User: What chemical problem does this site pose for an antibody?

Advisor: It mixes oily and charged surface. The target, a type II toxin-antitoxin system RelE/ParE family toxin from Hyphomicrobiales bacterium, offers a helix where aliphatic side chains lie among acids and bases, with an aromatic loop residue at one end and the amino terminus nearby. A binder has to cover the nonpolar parts without stranding charges away from water. Every structure and outcome here is computed, so any statement about binding reflects a prediction, not a measurement.

User: These are the sequences, numbered sequentially along each chain rather than by an antibody scheme.

Target: MKVVLHPGVRSDLESILEWLASERPAAIEPLLRHIDEAIARLSAWPGVAPPVEFGSDIRVVALTRHPYRIFYRVARDAIQILHIRHTSRAPWEGGR

Starting Fv: VH: QVQLQESGPGLVKPSETLSLTCTVSGGFSDSDAIAYGWIRQPPGKGLEWIGSILPDGITKYNPSLKSRVTISVDTSKNQFSLKMNSMTAADTAVYYCARENPPINYILKEPEDDDRYYWGQGTLVTVSS VL: QSALTQPPSVSGAPGQRVAISCTGSSANIGVGNYVHWYQQLPRTAPKLLIYGDTNRPSGVPDRFSGSQSGTSASLVITGLQPEDEADYFCQSKDNEEGLQVFGTGTKVTVL

Predicted starting complex, target first:
């Protein structure tokens, strides 16, 4: 299934990479690769992750080896990646 | 370099169970995006997907075959297998194991290397008395 | 499960352009699932020719191109050559559970 990255994803990645460049620069490339693998898995099997809450159209998947989650929506003809956030951050609020 | 090779019997009696093994030289990918599967092709006919095993161990099966198919993996041997119960003459086909198509990268620029050769050579299975 | 529909055969002279249609539905190609194409030479295993609608793996000539629109996809071969005589299959997924579906196959004959 085709994937569309929302503008918020670029902003999220820039913030994550800036923090990692300061704190854990060796984690940058593995994280980017594992994000791509997670997105590719969602493209292949869109419905495998649960919704963030009952009745929500927003779904969440956690990366296996990193403290990050990918928030996405299955639209009519694409998967929309909405945000990539650290697992200690507050839960997703609203549909933006 | 990853190479896939099917092994198992070429002849199966009607009503018996087919058992095939695929050996993945170089080992399984550790990527969450890579799955492995079985496809068959009756002589002179098209390709039919049998089923796949996903990176987390979940299996998916063609609904028309699901009641008689089991796919499993043995990571210690770099192998995954197909069992298909209740074989009939209609199941005579070349059976292929395969690594699924390359993922599309959305964050990283470069796609993966040449994966045209991710199918095994195939093994003919004949169902006959 | 329904197959993707392809013409049984197409033909062309060397140097010509041929196109192979792959017709799906709103349940597979039409929900935005990618289309992949395989070339199968006689008595050989299928080889990936196009993936993700339009991408060529290393070693595939640029005379092969893929496209997708609506519920259908197309493989185009320009500058047809004798070695292009093969069977060609499209493949996609059903959106519900990622169930793979192959096309019915097209034999390309070079005249």
């Amino acid at each position: 299934m085709k994937v569309v990255l929302h503008p918020g994803v670029r902003s999220d990645l820039e913030s994550i990479l800036e923090w990692l460049a300061s704190e854990r620069p060796a984690a940058i490339e593995p994280l980017l690769r594992h994000i791509d693998e997670a997105i590719a898995r969602l493209s292949a099997w869109p419905g495998v992750a649960p919704p963030v809450e009952f009745g929500s159209d927003i779904r969440v998947v956690a990366l296996t080896r990193h403290p990050y989650r990918i928030f996405y929506r299955v639209a009519r003809d694409a998967i929309q990646i909405l945000h990539i956030r650290h697992t200690s951050r507050a839960p997703w609020e609203g549909g933006r | 370099q990853v190479q896939l090779q099917e092994s198992g019997p070429g002849l199966v009696k009607p009503s018996e169970t087919l058992s095939l093994t695929c050996t993945v030289s170089g080992g399984f990918s550790d990527s969450d995006a890579i799955a492995y599967g079985w496809i068959r092709q009756p002589p002179g006919k098209g390709l039919e997907w049998i089923g796949s095993i996903l990176p987390d161990g979940i299996t998916k099966y063609n609904p028309s075959l699901k009641s008689r198919v089991t796919i499993s993996v043995d990571t210690s041997k770099n192998q995954f297998s197909l069992k298909m119960n209740s074989m009939t003459a209609a199941d005579t086909a070349v059976y292929y194991c395969a690594r699924e198509n390359p993922p599309i990268n959305y964050i990283l620029k470069e796609p993966e290397d040449d994966d045209r050769y991710y199918w095994g050579q195939g093994t003919l299975v004949t169902v006959s008395s | 499960q329904s197959a993707l529909t392809q013409p049984p055969s197409v033909s062309g002279a060397p140097g010509q352009r041929v196109a192979i249609s792959c017709t799906g539905s709103s349940a597979n190609i039409g929900v935005g699932n990618y289309v992949h194409w395989y070339q199968q030479l006689p008595r050989t295993a299928p080889k990936l020719l196009i993936y993700g609608d339009t991408n060529r793996p290393s070693g595939v000539p640029d005379r092969f191109s893929g496209s997708q629109s609506g519920t259908s996809a197309s493989l185009v071969i320009t500058g047809l050559q004798p070695e292009d005589e093969a069977d060609y299959f499209c493949q996609s997924k059903d959106n519900e559970e990622g169930l793979q579906v192959f096309g019915t196959g097209t034999k390309v004959t070079v005249l």

How does this design sit?

Advisor: CDR-H3 lies along the helix, with the backbone of heavy Y106, I107 and L108 hydrogen-bonding to target D36. CDR-H1 and CDR-H2 reach target E37, A40, R41 and W45, while the light chain meets target M1 and K2. This is the current lead, and each step is compared with the lead of the moment.

User: What happens with heavy Y106I/L108Y and light G32F?

Advisor: Predicted affinity decreases sharply, and no reliable complex emerges. In the lead, heavy Y106 covers target V3 and I39, heavy L108 covers target L32 and R33, and light G32 in CDR-L1 bonds backbone to backbone with target K2. Any of these substitutions could be responsible.

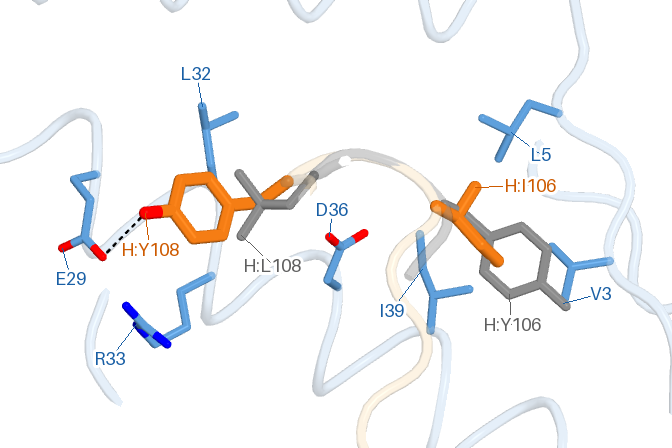
Heavy Y106I/L108Y near target V3, L32, R33, D36 and I39, with old side chains gray, new ones orange and target residues blue. The close-ups each come from a single predicted structure, whose polar contacts are dashed; a bond that most other predictions lack is treated as absent in the text.

User: And heavy Y106S with light Y34W?

Advisor: The modelled interaction gets far weaker, again without a dependable pose. Serine cannot span the nonpolar surface under heavy Y106, and tryptophan may crowd target M1 and K2, where light Y34 of CDR-L1 rests. The effects cannot be separated.

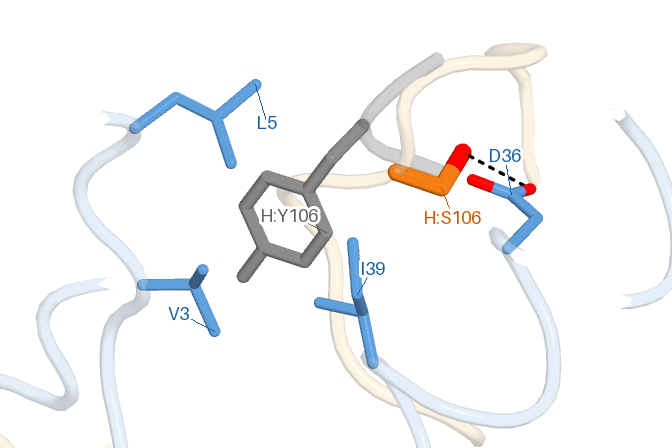
Heavy Y106S beside target V3, L5, D36 and I39.

User: What about heavy L108F alone?

Advisor: Computed binding stays about level, so the lead is unchanged. Phenylalanine keeps target L32 and the backbone bond to D36 but gives up R33, and neighbouring heavy I107 slips off target L32. The position seems to accept a larger hydrophobe without profiting from it.

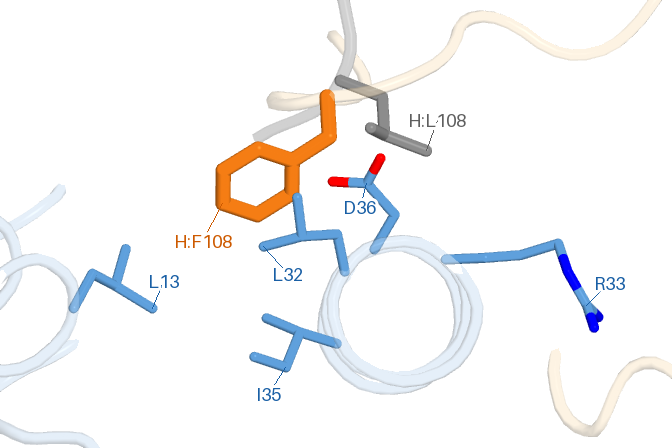
Heavy L108F with target L32, R33 and D36.

User: How does light N33Q/K93R fare?

Advisor: Predicted affinity is essentially unchanged, and neither is kept. In CDR-L1, glutamine preserves the hydrogen bond to the backbone of target M1 and adds some packing there. In CDR-L3, arginine only grazes target A44, much as lysine did. Both conserve the original chemistry.

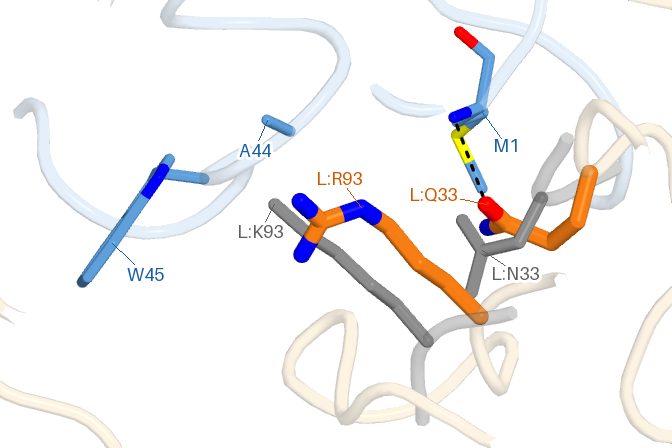
Light N33Q/K93R near target M1, A44 and W45.

User: Next is heavy E100M/Y106K with light V31T.

Advisor: This design is predicted to bind much more weakly and has no trustworthy pose. Heavy E100 in CDR-H3 only skims target W45 in the lead, and light V31 skims target M1 and the R76 loop. Lysine at heavy 106 would bring a charge to target V3 and I39, a plausible but unisolated cause.

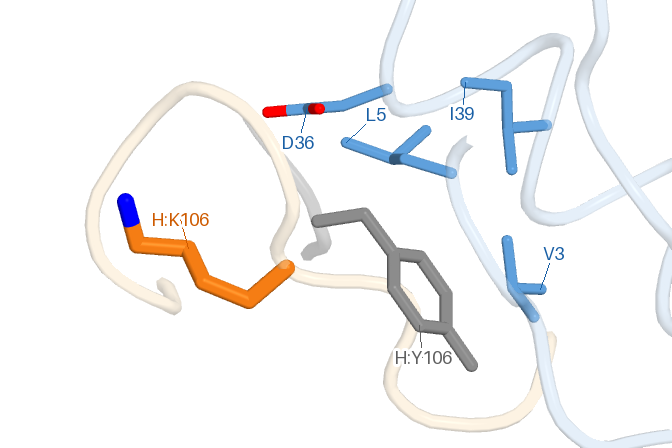
Heavy Y106K facing target V3, L5, D36 and I39.

User: What does heavy E100R do by itself?

Advisor: Computed binding goes down steeply, and the complex can no longer be placed with confidence. The glutamate's faint contact with target W45 does not explain that. Perhaps it supports the shape of CDR-H3, or arginine is too bulky there.

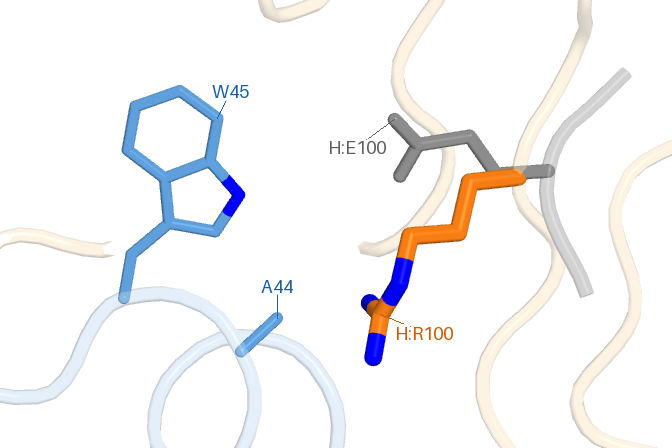
Heavy E100R near target A44 and W45.

User: And heavy I104A, further along that loop?

Advisor: Predicted affinity increases greatly, making this the current lead. Isoleucine only brushed target A40, whereas alanine sits against target D36 and E37. Elsewhere, heavy S52 gains target W45, heavy L54 gains R41, and heavy D30 makes a backbone hydrogen bond with R65. The likely reading is that a branched side chain held the antibody off the helix, and a methyl lets it settle.

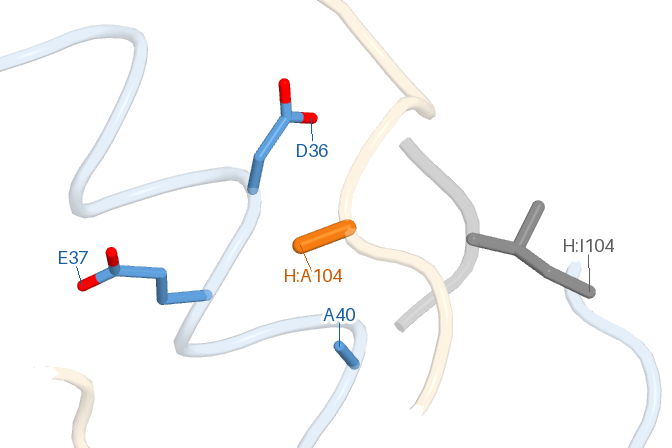
Heavy I104A against target D36, E37 and A40.

User: On that background, what about heavy I107Y/L108T?

Advisor: The modelled interaction gets much weaker, with no credible pose, so the lead stays. Heavy I107 fits among target L13, L32, I35 and D36, where tyrosine may be too large and polar. Threonine would also cover less of target L32 and R33 than leucine does.

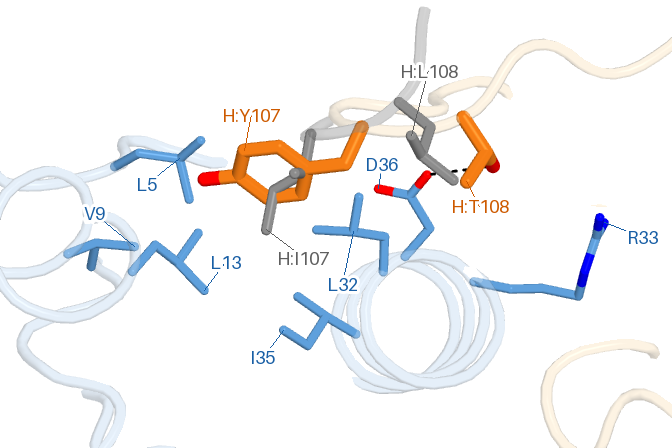
Heavy I107Y/L108T among target L13, L32, R33, I35 and D36.

User: How about heavy D32L with light Q100R?

Advisor: The pair is predicted to bind more tightly, and both are carried forward. In CDR-H1, aspartate's hydrogen bonds to target R41 and T64 give way to leucine packing on target E37 and A38, which also removes an acid from near E37. In CDR-L3, glutamine had no stable partner, but arginine lies against target W45 and bonds to the backbone of A44, replacing a bond from light K93. Either substitution could supply the gain.

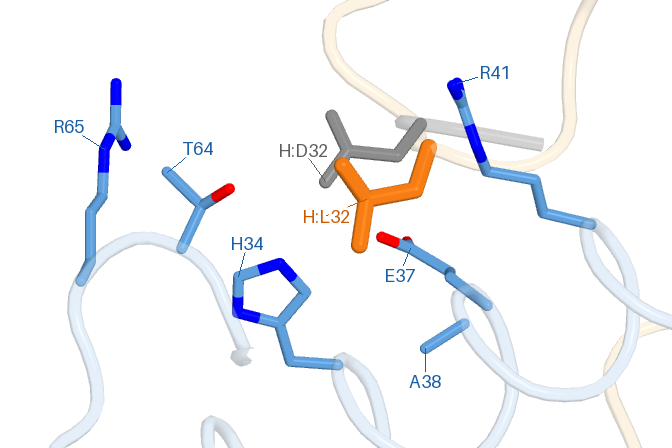
Heavy D32L with target E37, A38, R41 and T64.

User: Then heavy K60F/I107L with light G98E?

Advisor: Computed binding goes up, and all of these join the current lead. Heavy F60 in CDR-H2 extends lysine's contact with target W45 to G47 and V48. Light E98 in CDR-L3 lies on target W45 and P46 and hydrogen-bonds to the G47 backbone, where glycine hardly reached W45. Heavy L107 keeps isoleucine's partners. Fuller enclosure of the W45 loop may be the reason, though no substitution is isolated.

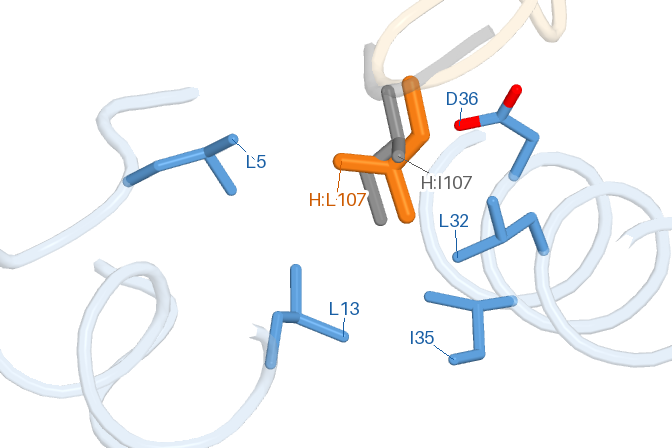
Heavy I107L among target L13, L32, I35 and D36.

User: What follows from heavy Y106D and light G30M/G32L?

Advisor: Predicted affinity decreases heavily. Aspartate loses tyrosine's packing on target V3, I39 and A40 and its backbone bond to D36, and like charges may repel there. Light L32 keeps the backbone bond to target K2 and reaches R76 and D77, while light M30 shifts from grazing R76 to grazing K2. Light N33 and Y34 stop packing on target M1. Losing the tyrosine is a likely contributor.

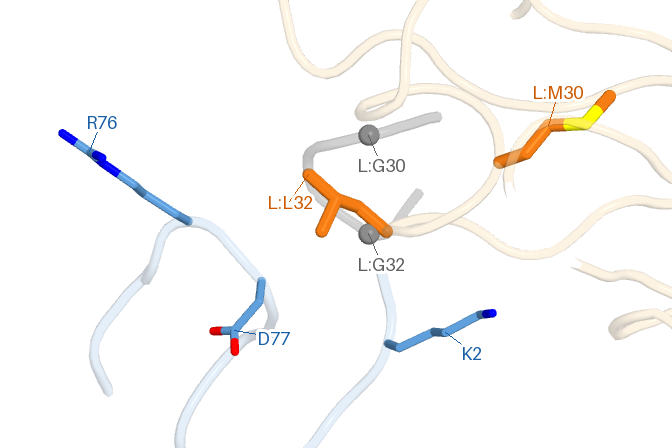
Light G30M/G32L near target K2, R76 and D77.

User: What does heavy D56Y do in CDR-H2?

Advisor: The modelled interaction is about as strong as before, and the lead stands. The salt bridge to target R41 disappears, as does heavy L54's packing on it, but tyrosine touches and hydrogen-bonds to target T64. The exchange appears roughly even.

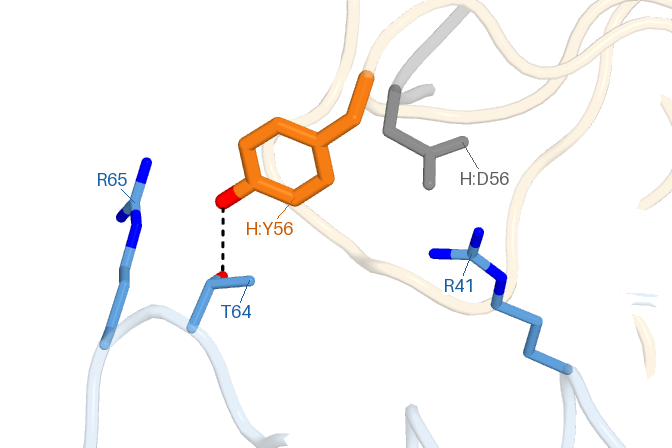
Heavy D56Y between target R41 and T64.

User: And heavy P103G?

Advisor: It is predicted to bind more weakly. Both residues make only glancing contact with target A40, so direct packing explains little. Proline probably braces CDR-H3, and with flexible glycine the model shows heavy E110 near the like charge of target E29.

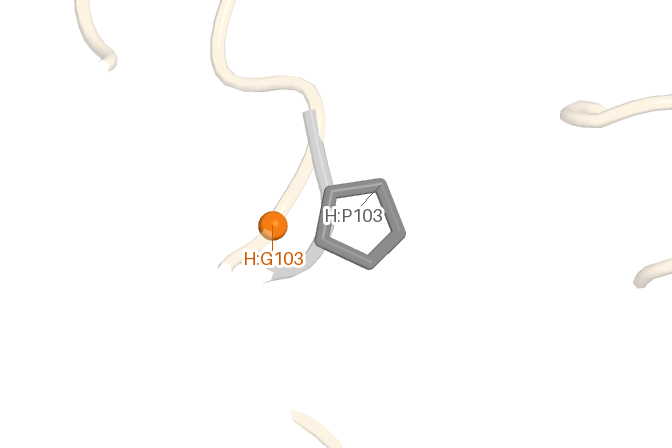
Heavy P103G, with no target residue close enough to be drawn.

User: What about heavy A104V with light Y34W/D53Y?

Advisor: Computed binding goes down. Valine retains alanine's contacts with target D36 and E37, so the clearest losses are on the light chain. Tryptophan barely reaches target M1, where tyrosine covered M1 and K2. Replacing light D53 in CDR-L2 removes the salt bridge to K2, and light G32's backbone bond goes too. Valine's share is unknown.

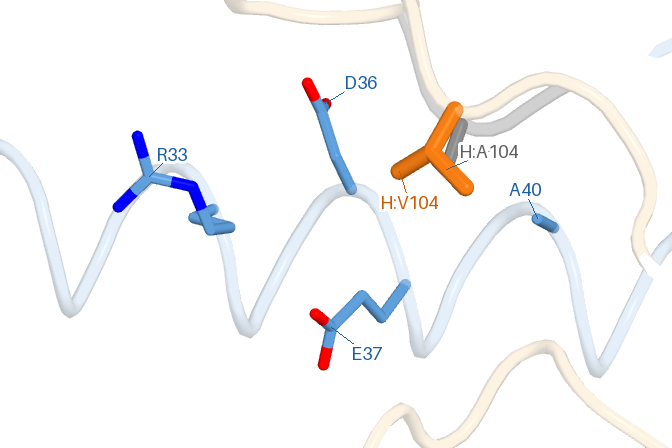
Heavy A104V beside target D36, E37 and A40.

User: How does heavy A35I/L108K compare?

Advisor: Predicted affinity decreases. Lysine keeps leucine's contacts and even adds a salt bridge to target E29. Isoleucine in CDR-H1 still touches target W45, but heavy S52 and L54 lose it, and heavy L32 leaves target H34. The added bulk may disturb the fit around W45, although lysine could carry a cost too.

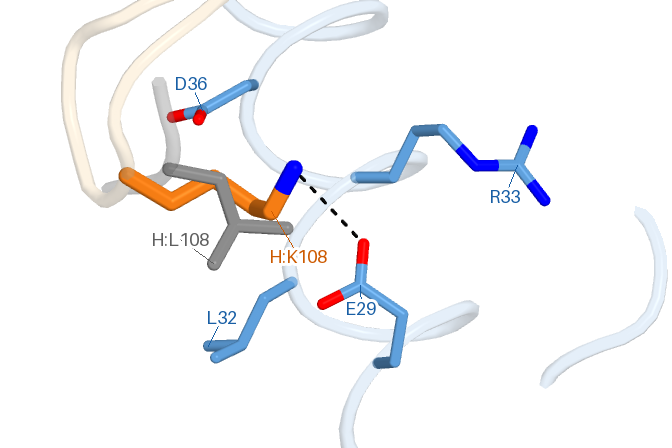
Heavy L108K with target E29, L32, R33 and D36.

User: And heavy S52V/D56Q?

Advisor: Computed binding hardly moves, so neither is adopted. Valine meets target W45 as serine did, and glutamine turns the salt bridge with target R41 into a hydrogen bond. Together with heavy D56Y, this suggests that the charge there is dispensable.

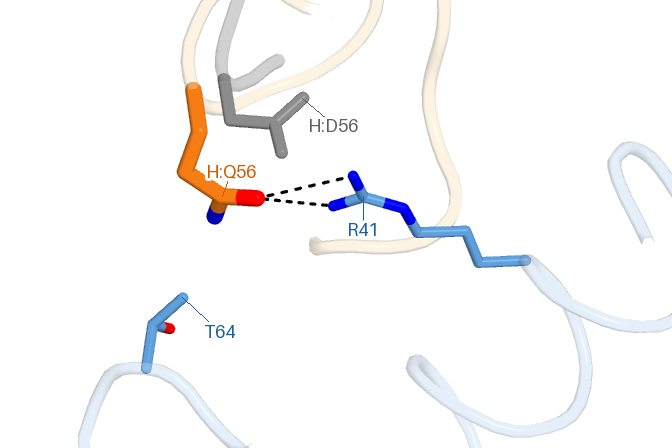
Heavy D56Q near target R41 and T64.

User: What happens with heavy A104P and light R100Q?

Advisor: The modelled interaction becomes far weaker. Proline loses alanine's packing on target D36 and E37, possibly by distorting the loop. Glutamine gives up arginine's bond to the target A44 backbone, which light K93 takes over, and only brushes W45. An earlier lead tolerated that glutamine, so proline is suspect, but it is not isolated.

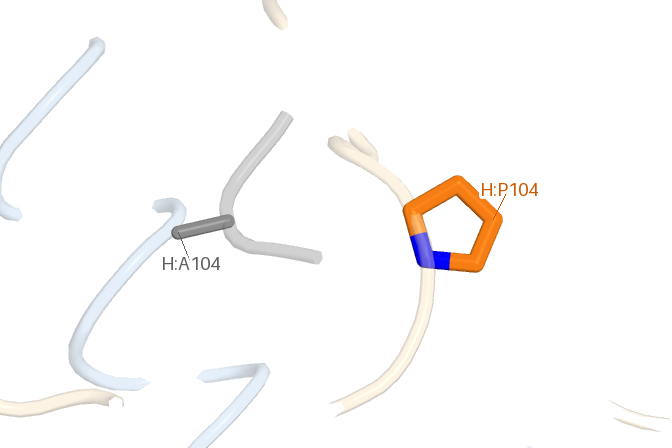
Heavy A104P, with the old binder laid onto the new pose and no target residue close enough to be drawn.

User: And heavy L32P?

Advisor: Predicted affinity holds about steady, and the lead is retained. Proline keeps target E37, drops H34 and A38, and moves its backbone hydrogen bond from E37 to R41. Heavy A33 picks up target A40 and R41, perhaps compensating.

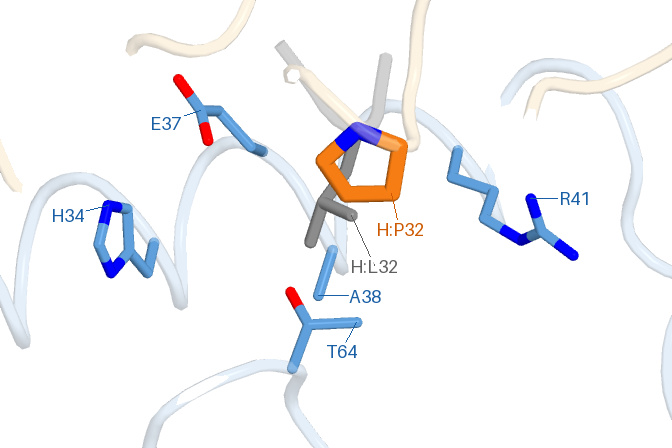
Heavy L32P near target H34, E37, A38 and R41.

User: Which design comes out best overall?

Advisor: The one with heavy D32L/K60F/I104A/I107L and light G98E/Q100R. It is predicted to bind far more tightly than the start, with a confidently modelled interface.

Final Fv: VH: QVQLQESGPGLVKPSETLSLTCTVSGGFSDSLAIAYGWIRQPPGKGLEWIGSILPDGITFYNPSLKSRVTISVDTSKNQFSLKMNSMTAADTAVYYCARENPPANYLLKEPEDDDRYYWGQGTLVTVSS VL: QSALTQPPSVSGAPGQRVAISCTGSSANIGVGNYVHWYQQLPRTAPKLLIYGDTNRPSGVPDRFSGSQSGTSASLVITGLQPEDEADYFCQSKDNEEELRVFGTGTKVTVL

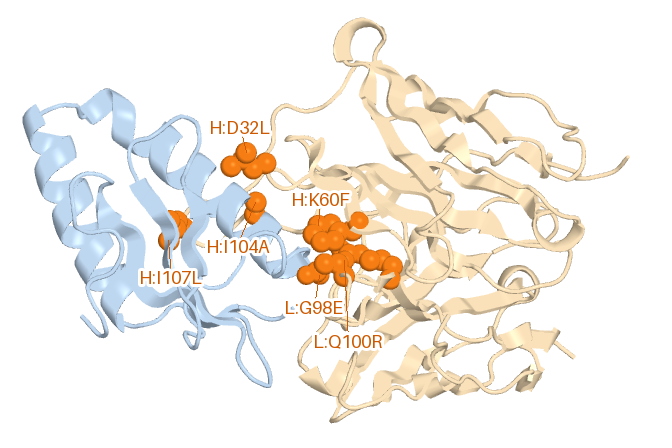
The whole final complex, with the target pale blue, the binder pale orange and side chains that differ from the start as orange spheres.

User: So what does this target want from a binder?

Advisor: The predictions favor a CDR-H3 seated close to the helix, with the backbone of heavy 106 to 108 bonded to target D36. That goes with proline at heavy 103, small alanine at 104, tyrosine at 106 over target V3 and I39, leucine or isoleucine at 107, and leucine or phenylalanine at 108.

They also favor surrounding target W45 with small heavy A35, aromatic heavy F60, and long light E98 and R100, whose polar ends can reach the loop's backbone. Light G32, Y34 and D53 hold the target's amino terminus and look worth preserving. Heavy 32 accepts leucine or proline, and heavy 56 accepts neutral polar side chains.

The clearest things to avoid are arginine at heavy 100, glycine at 103 and the bulk of isoleucine at 104. Every design that replaces heavy Y106 also has much lower predicted affinity, though always alongside other substitutions.